The target is a Fis family transcriptional regulator from Burkholderia.

Target sequence: MRKATSRNRRPLTKAQLLPIPAAELRRIQLKHHVALAALRDANDDVAQVATLLNAIYLAYFLDPAEPGPYRRAETALQDCADRAARGESSVLTDLERAAVEYVLAHLDAQLAAVPMHRYIAAFERLQRVTTADTVVSPIPAG

Starting binder sequence: MSKEEMYERLKDFMIFIVEKFGDITEEELKEKKKEIKEKVKEFLEGKASAEELKELLKSVKYKSEEAKPHIFNFYLRLALLE

Predicted complex (target, then binder):
């Protein structure tokens, strides 16, 4: 989607202050939970790990005050991807799945409450992270 | 980001992966580049799925494991466009 207008100096519209529409909200949340469910079965397709890692980063951008849970979920997904890269299955351990589920539950609540402009800003920030020459975790280590 | 910018970046990244890491002939590379350009355009127009783009990269035999991190990064970007 392309925007030709200057937005830097305009106040937010009523649509930008409203929450994500219910149908779009359900689509986004379902995408994340379908990806998590797909990792219950042994397979070598790390695309589902990528979907979940993006969700972890989105959750962090929407509520960055406590990075610990996001770092734990990120580590869980990175460890899963590393095992898959070694030719092992891309199945999450129980502890890894719990770490990811905790963040996804938080993200579900955030997406239901957040005004659209905040979601768009977080999504655009995520796009910049994933299009960089080297993807660097946006979550601080400390 | 405009659709034109998304097209160029997505296409260039896929071509980079295949060109740098693919174990394919020059003729196969020319054909794969053509397929990538067409499929990325179709994807952004809503006429092709993200899975079709993934299958294009999976259809290529790679010289070594060095391709894997780049393919994962492509999946990160593609997942945002779904």

Every structure and every effect on binding described here is computed, and none is measured.

We begin with glutamate 4 to aspartate, in the binder's first helix; relative to the starting design, predicted binding is about the same. Neither side chain keeps a steady contact with the target, so shortening this one probably has little to disturb. The starting design remains the parent, the best design so far, on which each new variant is built.

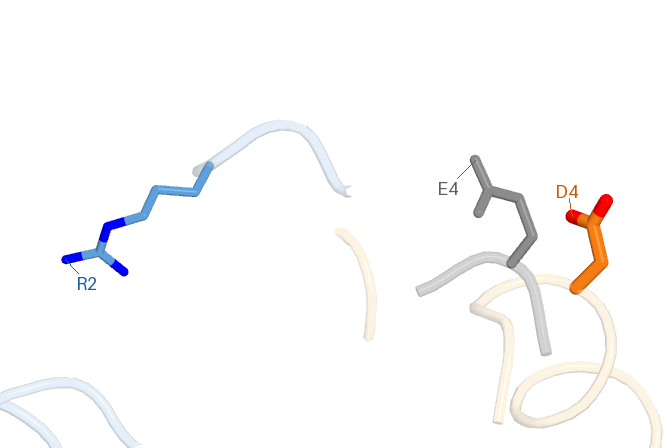
Glutamate 4 to aspartate with the target's Arg2, showing the old side chain in gray, the new one in orange and target residues in blue. Throughout, dashed lines are the polar contacts of just the one model drawn; the text goes by what most predictions agree on, which may be fewer bonds.

Carrying phenylalanine 72 to proline, the binder is predicted to bind less well than the parent. Phe72, in the fourth helix, packs against the target's Val46, Val49, Ala50 and Leu53, and the variant cannot be placed reliably. Proline likely both uncovers this hydrophobic patch and strains the helix.

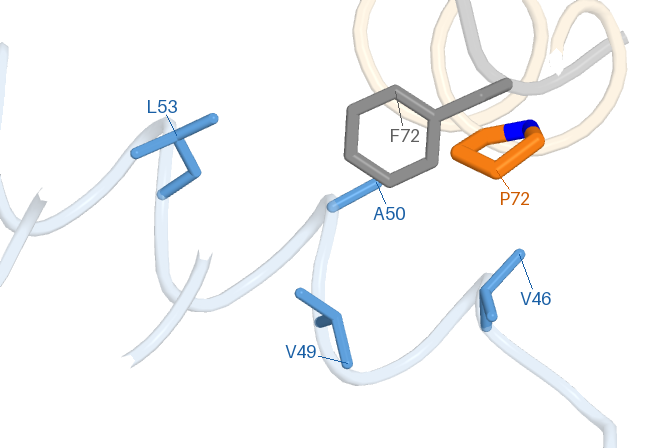
Phenylalanine 72 to proline, overlaid on the parent's pose, with the target's Val46, Val49, Ala50 and Leu53.

With leucine 81 to lysine, predicted affinity worsens. Leu81, late in the fourth helix, only grazes the target's Gln127, and the variant's position on the target is uncertain. So faint a contact does not explain the loss.

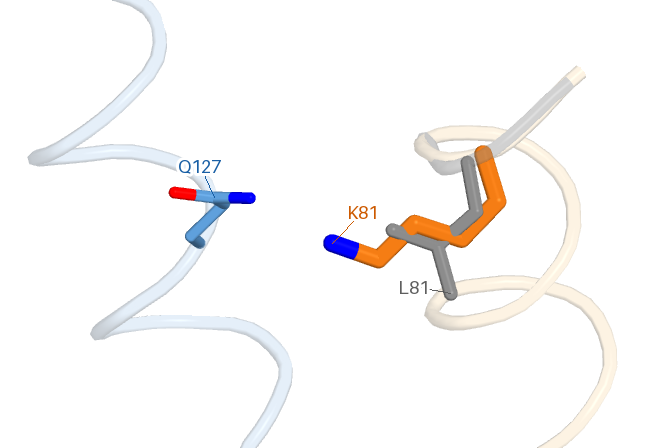
Leucine 81 to lysine, with the target's Gln127.

Judged against the parent, the tyrosine 75 to leucine variant has a firmer predicted hold. Both side chains pack from the fourth helix onto the target's Val46 and Ala47, and the binder's Asn73 now also rests on the target's Val135. The smaller, wholly nonpolar leucine may let the helix settle more snugly. This variant becomes the parent.

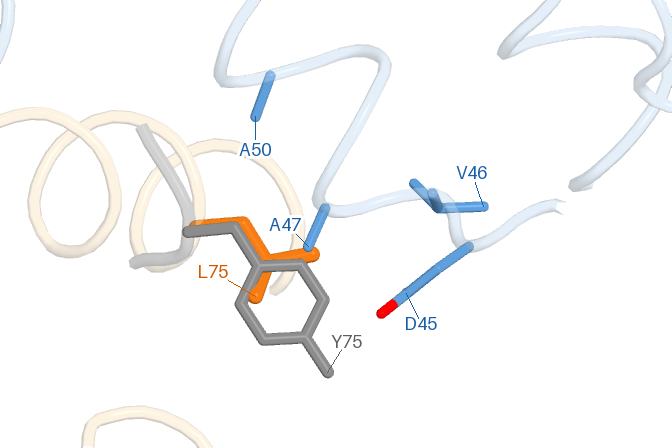
Tyrosine 75 to leucine, with the target's Asp45, Val46, Ala47 and Ala50.

Next is asparagine 73 to glutamate, and predicted binding deteriorates sharply. Asn73 lies against the target's Val135, whereas the variant has no dependable binding arrangement. A longer, charged side chain may be hard to accommodate beside that nonpolar residue.

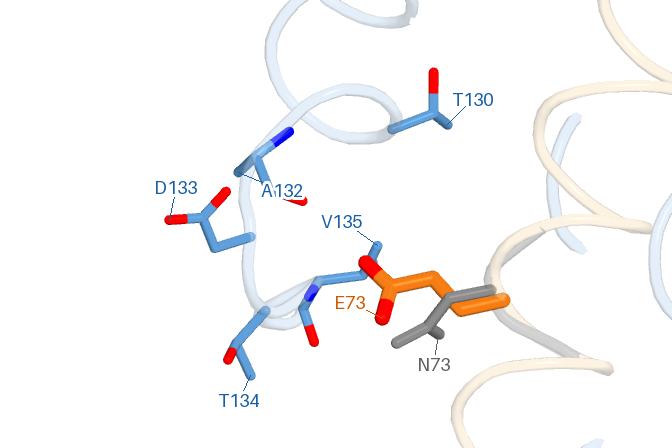
Asparagine 73 to glutamate, overlaid on the parent's pose, with the target's Thr130 and Ala132 through Val135.

With alanine 79 to arginine, the binder is greatly impaired in predicted binding. Ala79, in the fourth helix, packs on the target's Thr51 and hydrogen-bonds through its backbone to the target's Lys31. No trustworthy complex emerges with arginine, which is probably too large for so close an approach and may be repelled by the lysine.

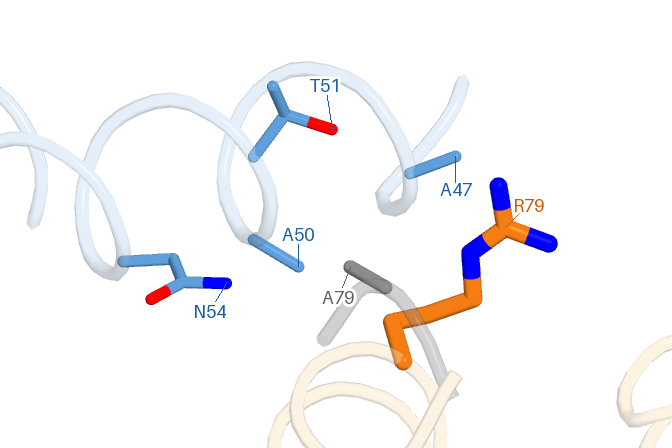
Alanine 79 to arginine, with the target's Ala47, Ala50, Thr51 and Asn54.

Changing arginine 9 to glutamine lowers predicted affinity. Arg9, in the first helix, merely brushes the target's Thr131, yet the variant cannot be positioned with confidence. The contacts offer no clear reason.

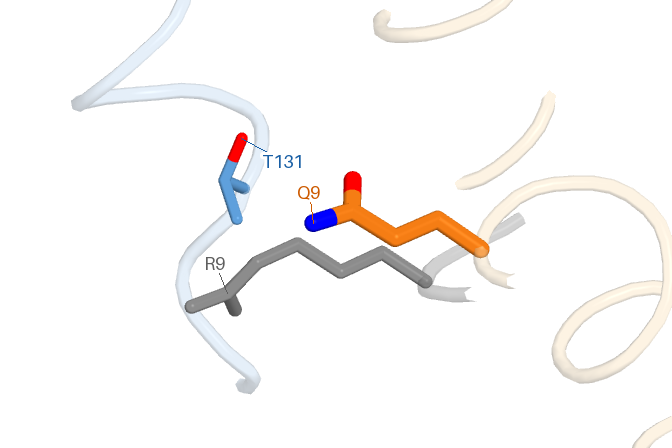
Arginine 9 to glutamine, with the target's Thr131.

The lysine 68 to methionine variant is predicted to hold the target more firmly than the parent does. Lys68, in the fourth helix, hydrogen-bonds to the backbone of the target's Ala85, while methionine makes no lasting contact. Elsewhere, the binder's Met6 gains packing on the target's Thr131. The benefit may therefore be indirect, arising from a small shift in how the binder sits. This variant becomes the parent, with Leu75 and Met68.

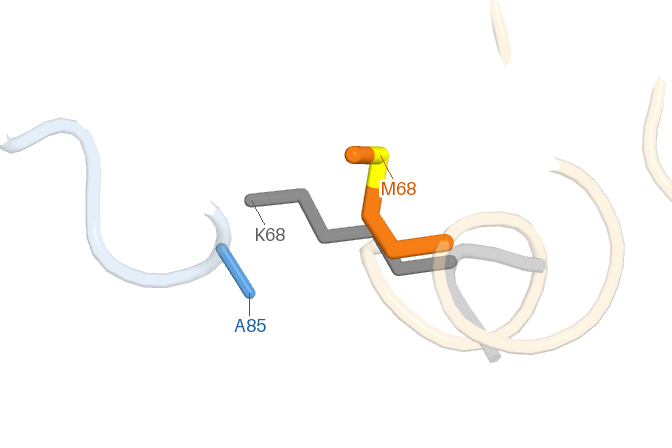
Lysine 68 to methionine, with the target's Ala85.

For leucine 75 to valine, predicted binding falls steeply. Leu75 covers the target's Val46 and Ala47, and with valine the complex is poorly defined. Valine is shorter and, being branched next to the backbone, less comfortable in a helix. Since leucine also outperforms tyrosine, size and shape seem to matter here as well as hydrophobicity.

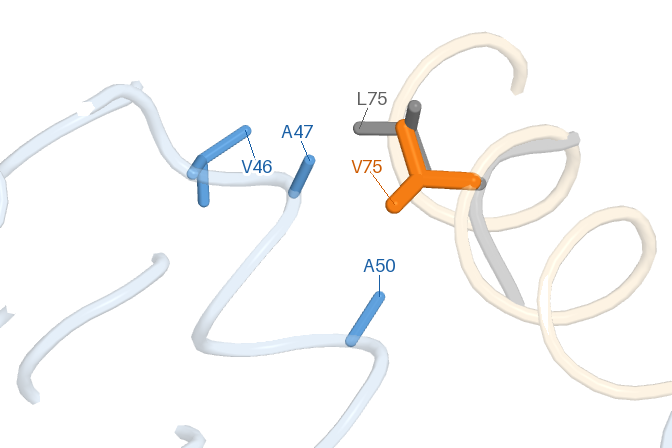
Leucine 75 to valine, overlaid on the parent's pose, with the target's Val46, Ala47 and Ala50.

Carrying leucine 76 to glutamate, the binder is expected to bind far more weakly. Leu76, in the fourth helix, packs on the target's Ala50, Leu53 and Val135, and its backbone hydrogen-bonds to the target's Asn54. The variant finds no convincing placement, perhaps because its carboxylate would be buried against nonpolar side chains.

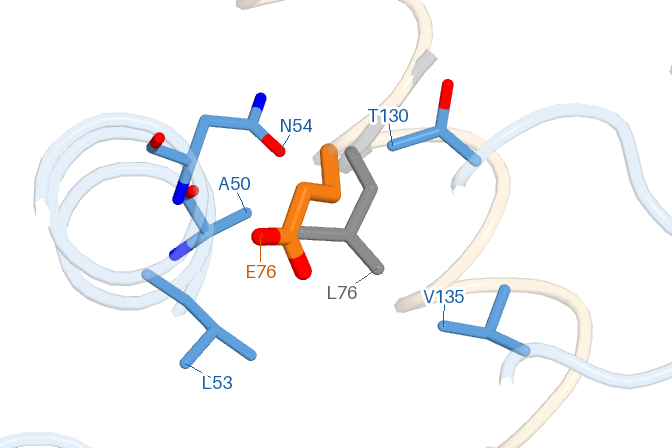
Leucine 76 to glutamate, overlaid on the parent's pose, with the target's Ala50, Leu53, Asn54, Thr130 and Val135.

With methionine 6 to histidine, modelled affinity drops. From the first helix, Met6 packs on the target's Gln127 and Thr131, but histidine keeps only Gln127. A rigid, polar ring apparently cannot span this surface as the flexible methionine does.

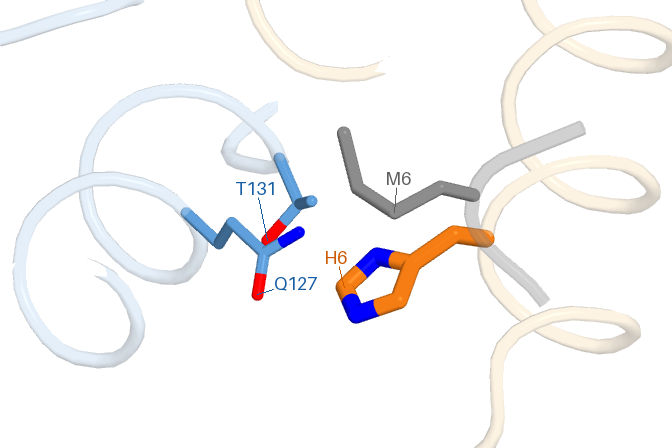
Methionine 6 to histidine, with the target's Gln127 and Thr131.

The phenylalanine 72 to glutamine variant has a much looser predicted hold. In this parent, Phe72 sits on the target's Val49, Ala50 and Leu53, and glutamine leaves the binding arrangement unresolved. Glutamine suits a helix, so the likelier problem is a polar amide standing in for a broad nonpolar ring.

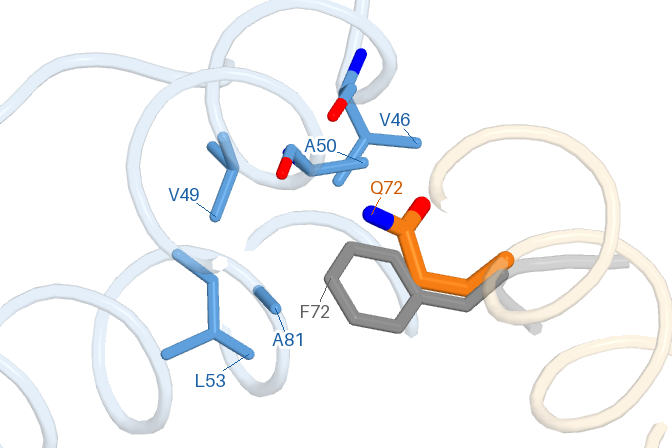
Phenylalanine 72 to glutamine, overlaid on the parent's pose, with the target's Val46, Val49, Ala50, Leu53 and Ala81.

At the same position comes phenylalanine 72 to methionine; predicted binding deteriorates severely. Methionine is hydrophobic, yet no reliable fit replaces the ring's packing on the target's Val49, Ala50 and Leu53. Together with proline and glutamine, this suggests that the patch needs the bulk and rigidity of the ring.

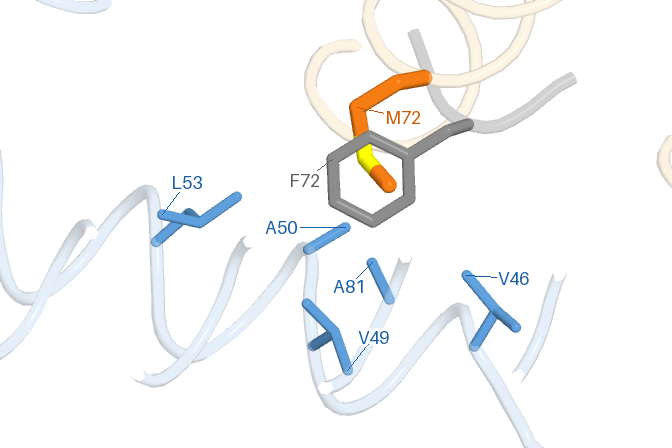
Phenylalanine 72 to methionine, with the target's Val46, Val49, Ala50, Leu53 and Ala81.

With asparagine 73 to tyrosine, the binder is heavily impaired in predicted binding. The parent has Asn73 against the target's Val135, but the variant's placement is doubtful. Glutamate and tyrosine differ in chemistry and are both larger than asparagine, so limited room is a plausible common cause.

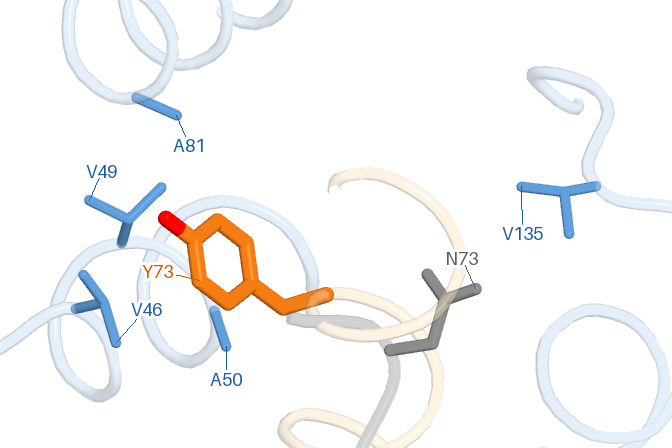
Asparagine 73 to tyrosine, with the target's Val46, Val49, Ala50, Ala81 and Val135.

Changing leucine 76 to arginine raises predicted affinity greatly. Arginine keeps the packing on the target's Ala50 and Leu53 and the backbone hydrogen bond to Asn54. It gives up the target's Val135, but packs on Tyr57 and Thr130 and makes side-chain hydrogen bonds to Asn54 and Thr130. The binder's Asn73 also gains a hydrogen bond to the backbone of the target's Thr130, while the binder's Arg77 loses its own bond and packing there.

Why might arginine suit a site that glutamate does not? Its long hydrocarbon stem can stand in for leucine while its tip donates hydrogen bonds to polar groups farther away. Glutamate is shorter, and its carboxylate can only accept them. This variant becomes the parent, adding Arg76 to Leu75 and Met68.

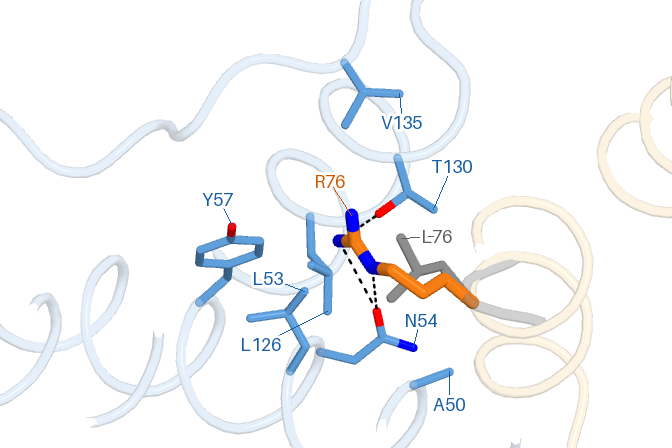
Leucine 76 to arginine, with the target's Ala50, Leu53, Asn54, Tyr57, Leu126, Thr130 and Val135.

Judged against this parent, the arginine 9 to leucine variant has a predicted hold that is neither firmer nor looser. Leucine packs on the target's Thr131, which arginine only skims, so an added contact need not bring a gain. The positive charge seems dispensable, leaving the earlier loss with glutamine unexplained. The parent keeps Arg9.

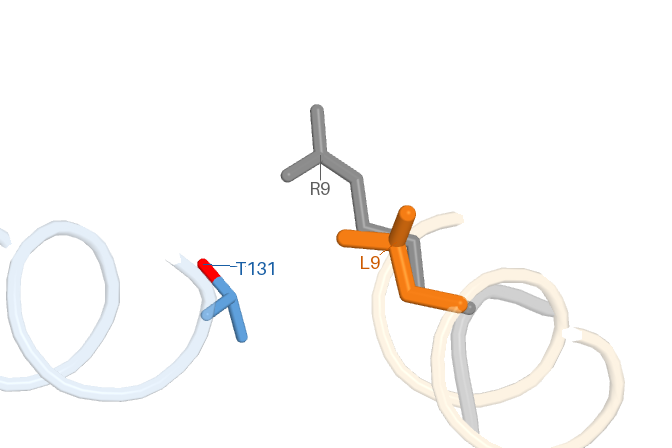
Arginine 9 to leucine, with the target's Thr131.

For arginine 77 to aspartate, predicted binding declines drastically. Arg77, in the fourth helix, packs on the target's Thr131, whereas aspartate packs on Thr130. The binder's Arg9 gains hydrogen bonds to the target backbone at Gln127 and Thr130, and the binder's Phe13 meets Thr131. However, the binder's Met6 leaves Thr131, its Asn73 loses the bond to Thr130, and its Leu75 comes off the target's Val46. The short, acidic side chain appears to shift the binder into a less favorable position.

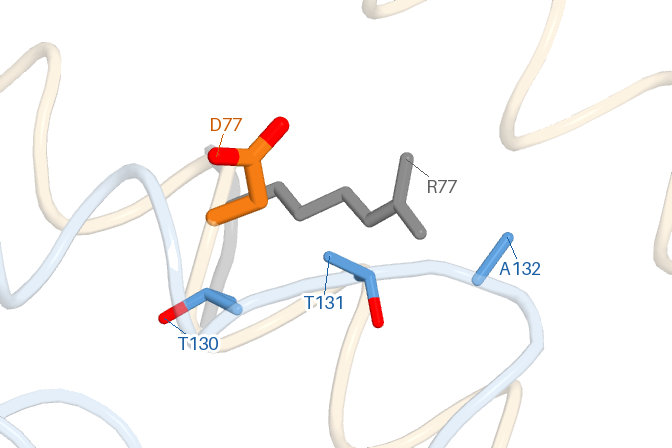
Arginine 77 to aspartate, with the target's Thr130, Thr131 and Ala132.

Carrying leucine 80 to phenylalanine, the binder is predicted to bind much less well. Leu80, in the fourth helix, nestles among the target's Asn54, Phe123, Leu126, Gln127 and Thr130, and the ring loses Asn54 and Thr130. The binder's Arg77 picks up packing on Thr130, but its Asn73 loses the hydrogen bond there, and its Glu82 loses a backbone bond to the target's Arg27. The ring is probably too bulky to seat as leucine does.

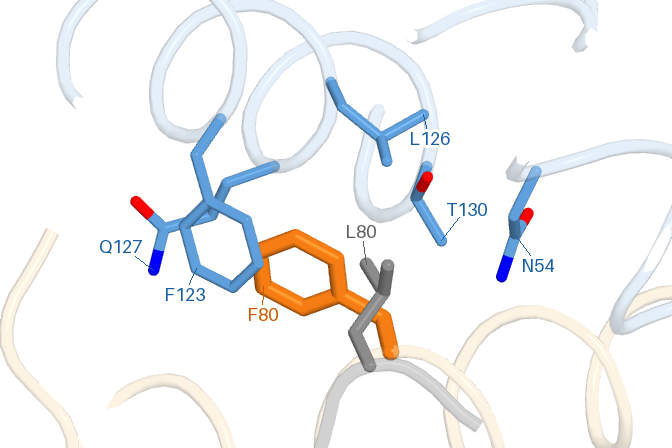
Leucine 80 to phenylalanine, with the target's Asn54, Phe123, Leu126, Gln127 and Thr130.

With leucine 80 to serine, predicted affinity worsens greatly. Serine packs only on the target's Thr130, hydrogen-bonding to it and, through the backbone, to Gln127. The binder's Arg9 and Arg77 gain bonds to the target backbone, and its Glu65 meets the target's Arg86. Meanwhile the binder's Asn73 and Arg76 lose their bonds to Thr130, and its Met6 leaves Thr131. The new polar contacts seem unable to repay the lost hydrophobic packing on the target's Phe123 and Leu126.

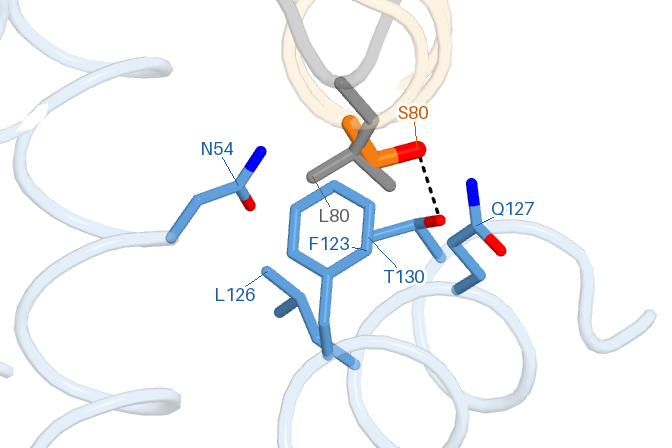
Leucine 80 to serine, with the target's Asn54, Phe123, Leu126, Gln127 and Thr130.

The best design overall combines tyrosine 75 to leucine, lysine 68 to methionine and leucine 76 to arginine. Its modelled interface is confident, and it is predicted to bind far better than the starting design.

Final binder sequence: MSKEEMYERLKDFMIFIVEKFGDITEEELKEKKKEIKEKVKEFLEGKASAEELKELLKSVKYKSEEAMPHIFNFLRRLALLE

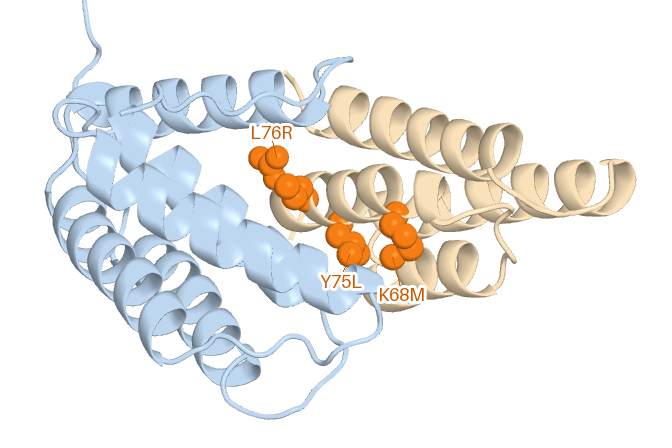
The final complex, with the target in pale blue, the binder in pale orange and the side chains that differ from the start as orange spheres.

For this target, the predictions favor an interface carried by the binder's fourth helix, with closely fitted nonpolar side chains. They favor phenylalanine at 72, over the target's Val46, Val49, Ala50, Leu53 and Ala81; leucine at 75, against the target's Val46 and Ala47; and leucine at 80, beside the target's Phe123 and Leu126. At 76 they favor arginine, which combines nonpolar packing with hydrogen bonds to the target's Asn54 and Thr130. Around this core, they favor compact residues at binder positions 73 and 79, methionine at 68, leucine at 81, and Met6 and Arg77 against the target's Thr131.

The predictions argue against acidic side chains at 73, 76 and 77, extra bulk at 73, 79 and 80, and small or polar substitutes at 72 and 80. Even hydrophobic replacements at 72, 75 and 80 are disfavored when their shape differs from that of the preferred residue.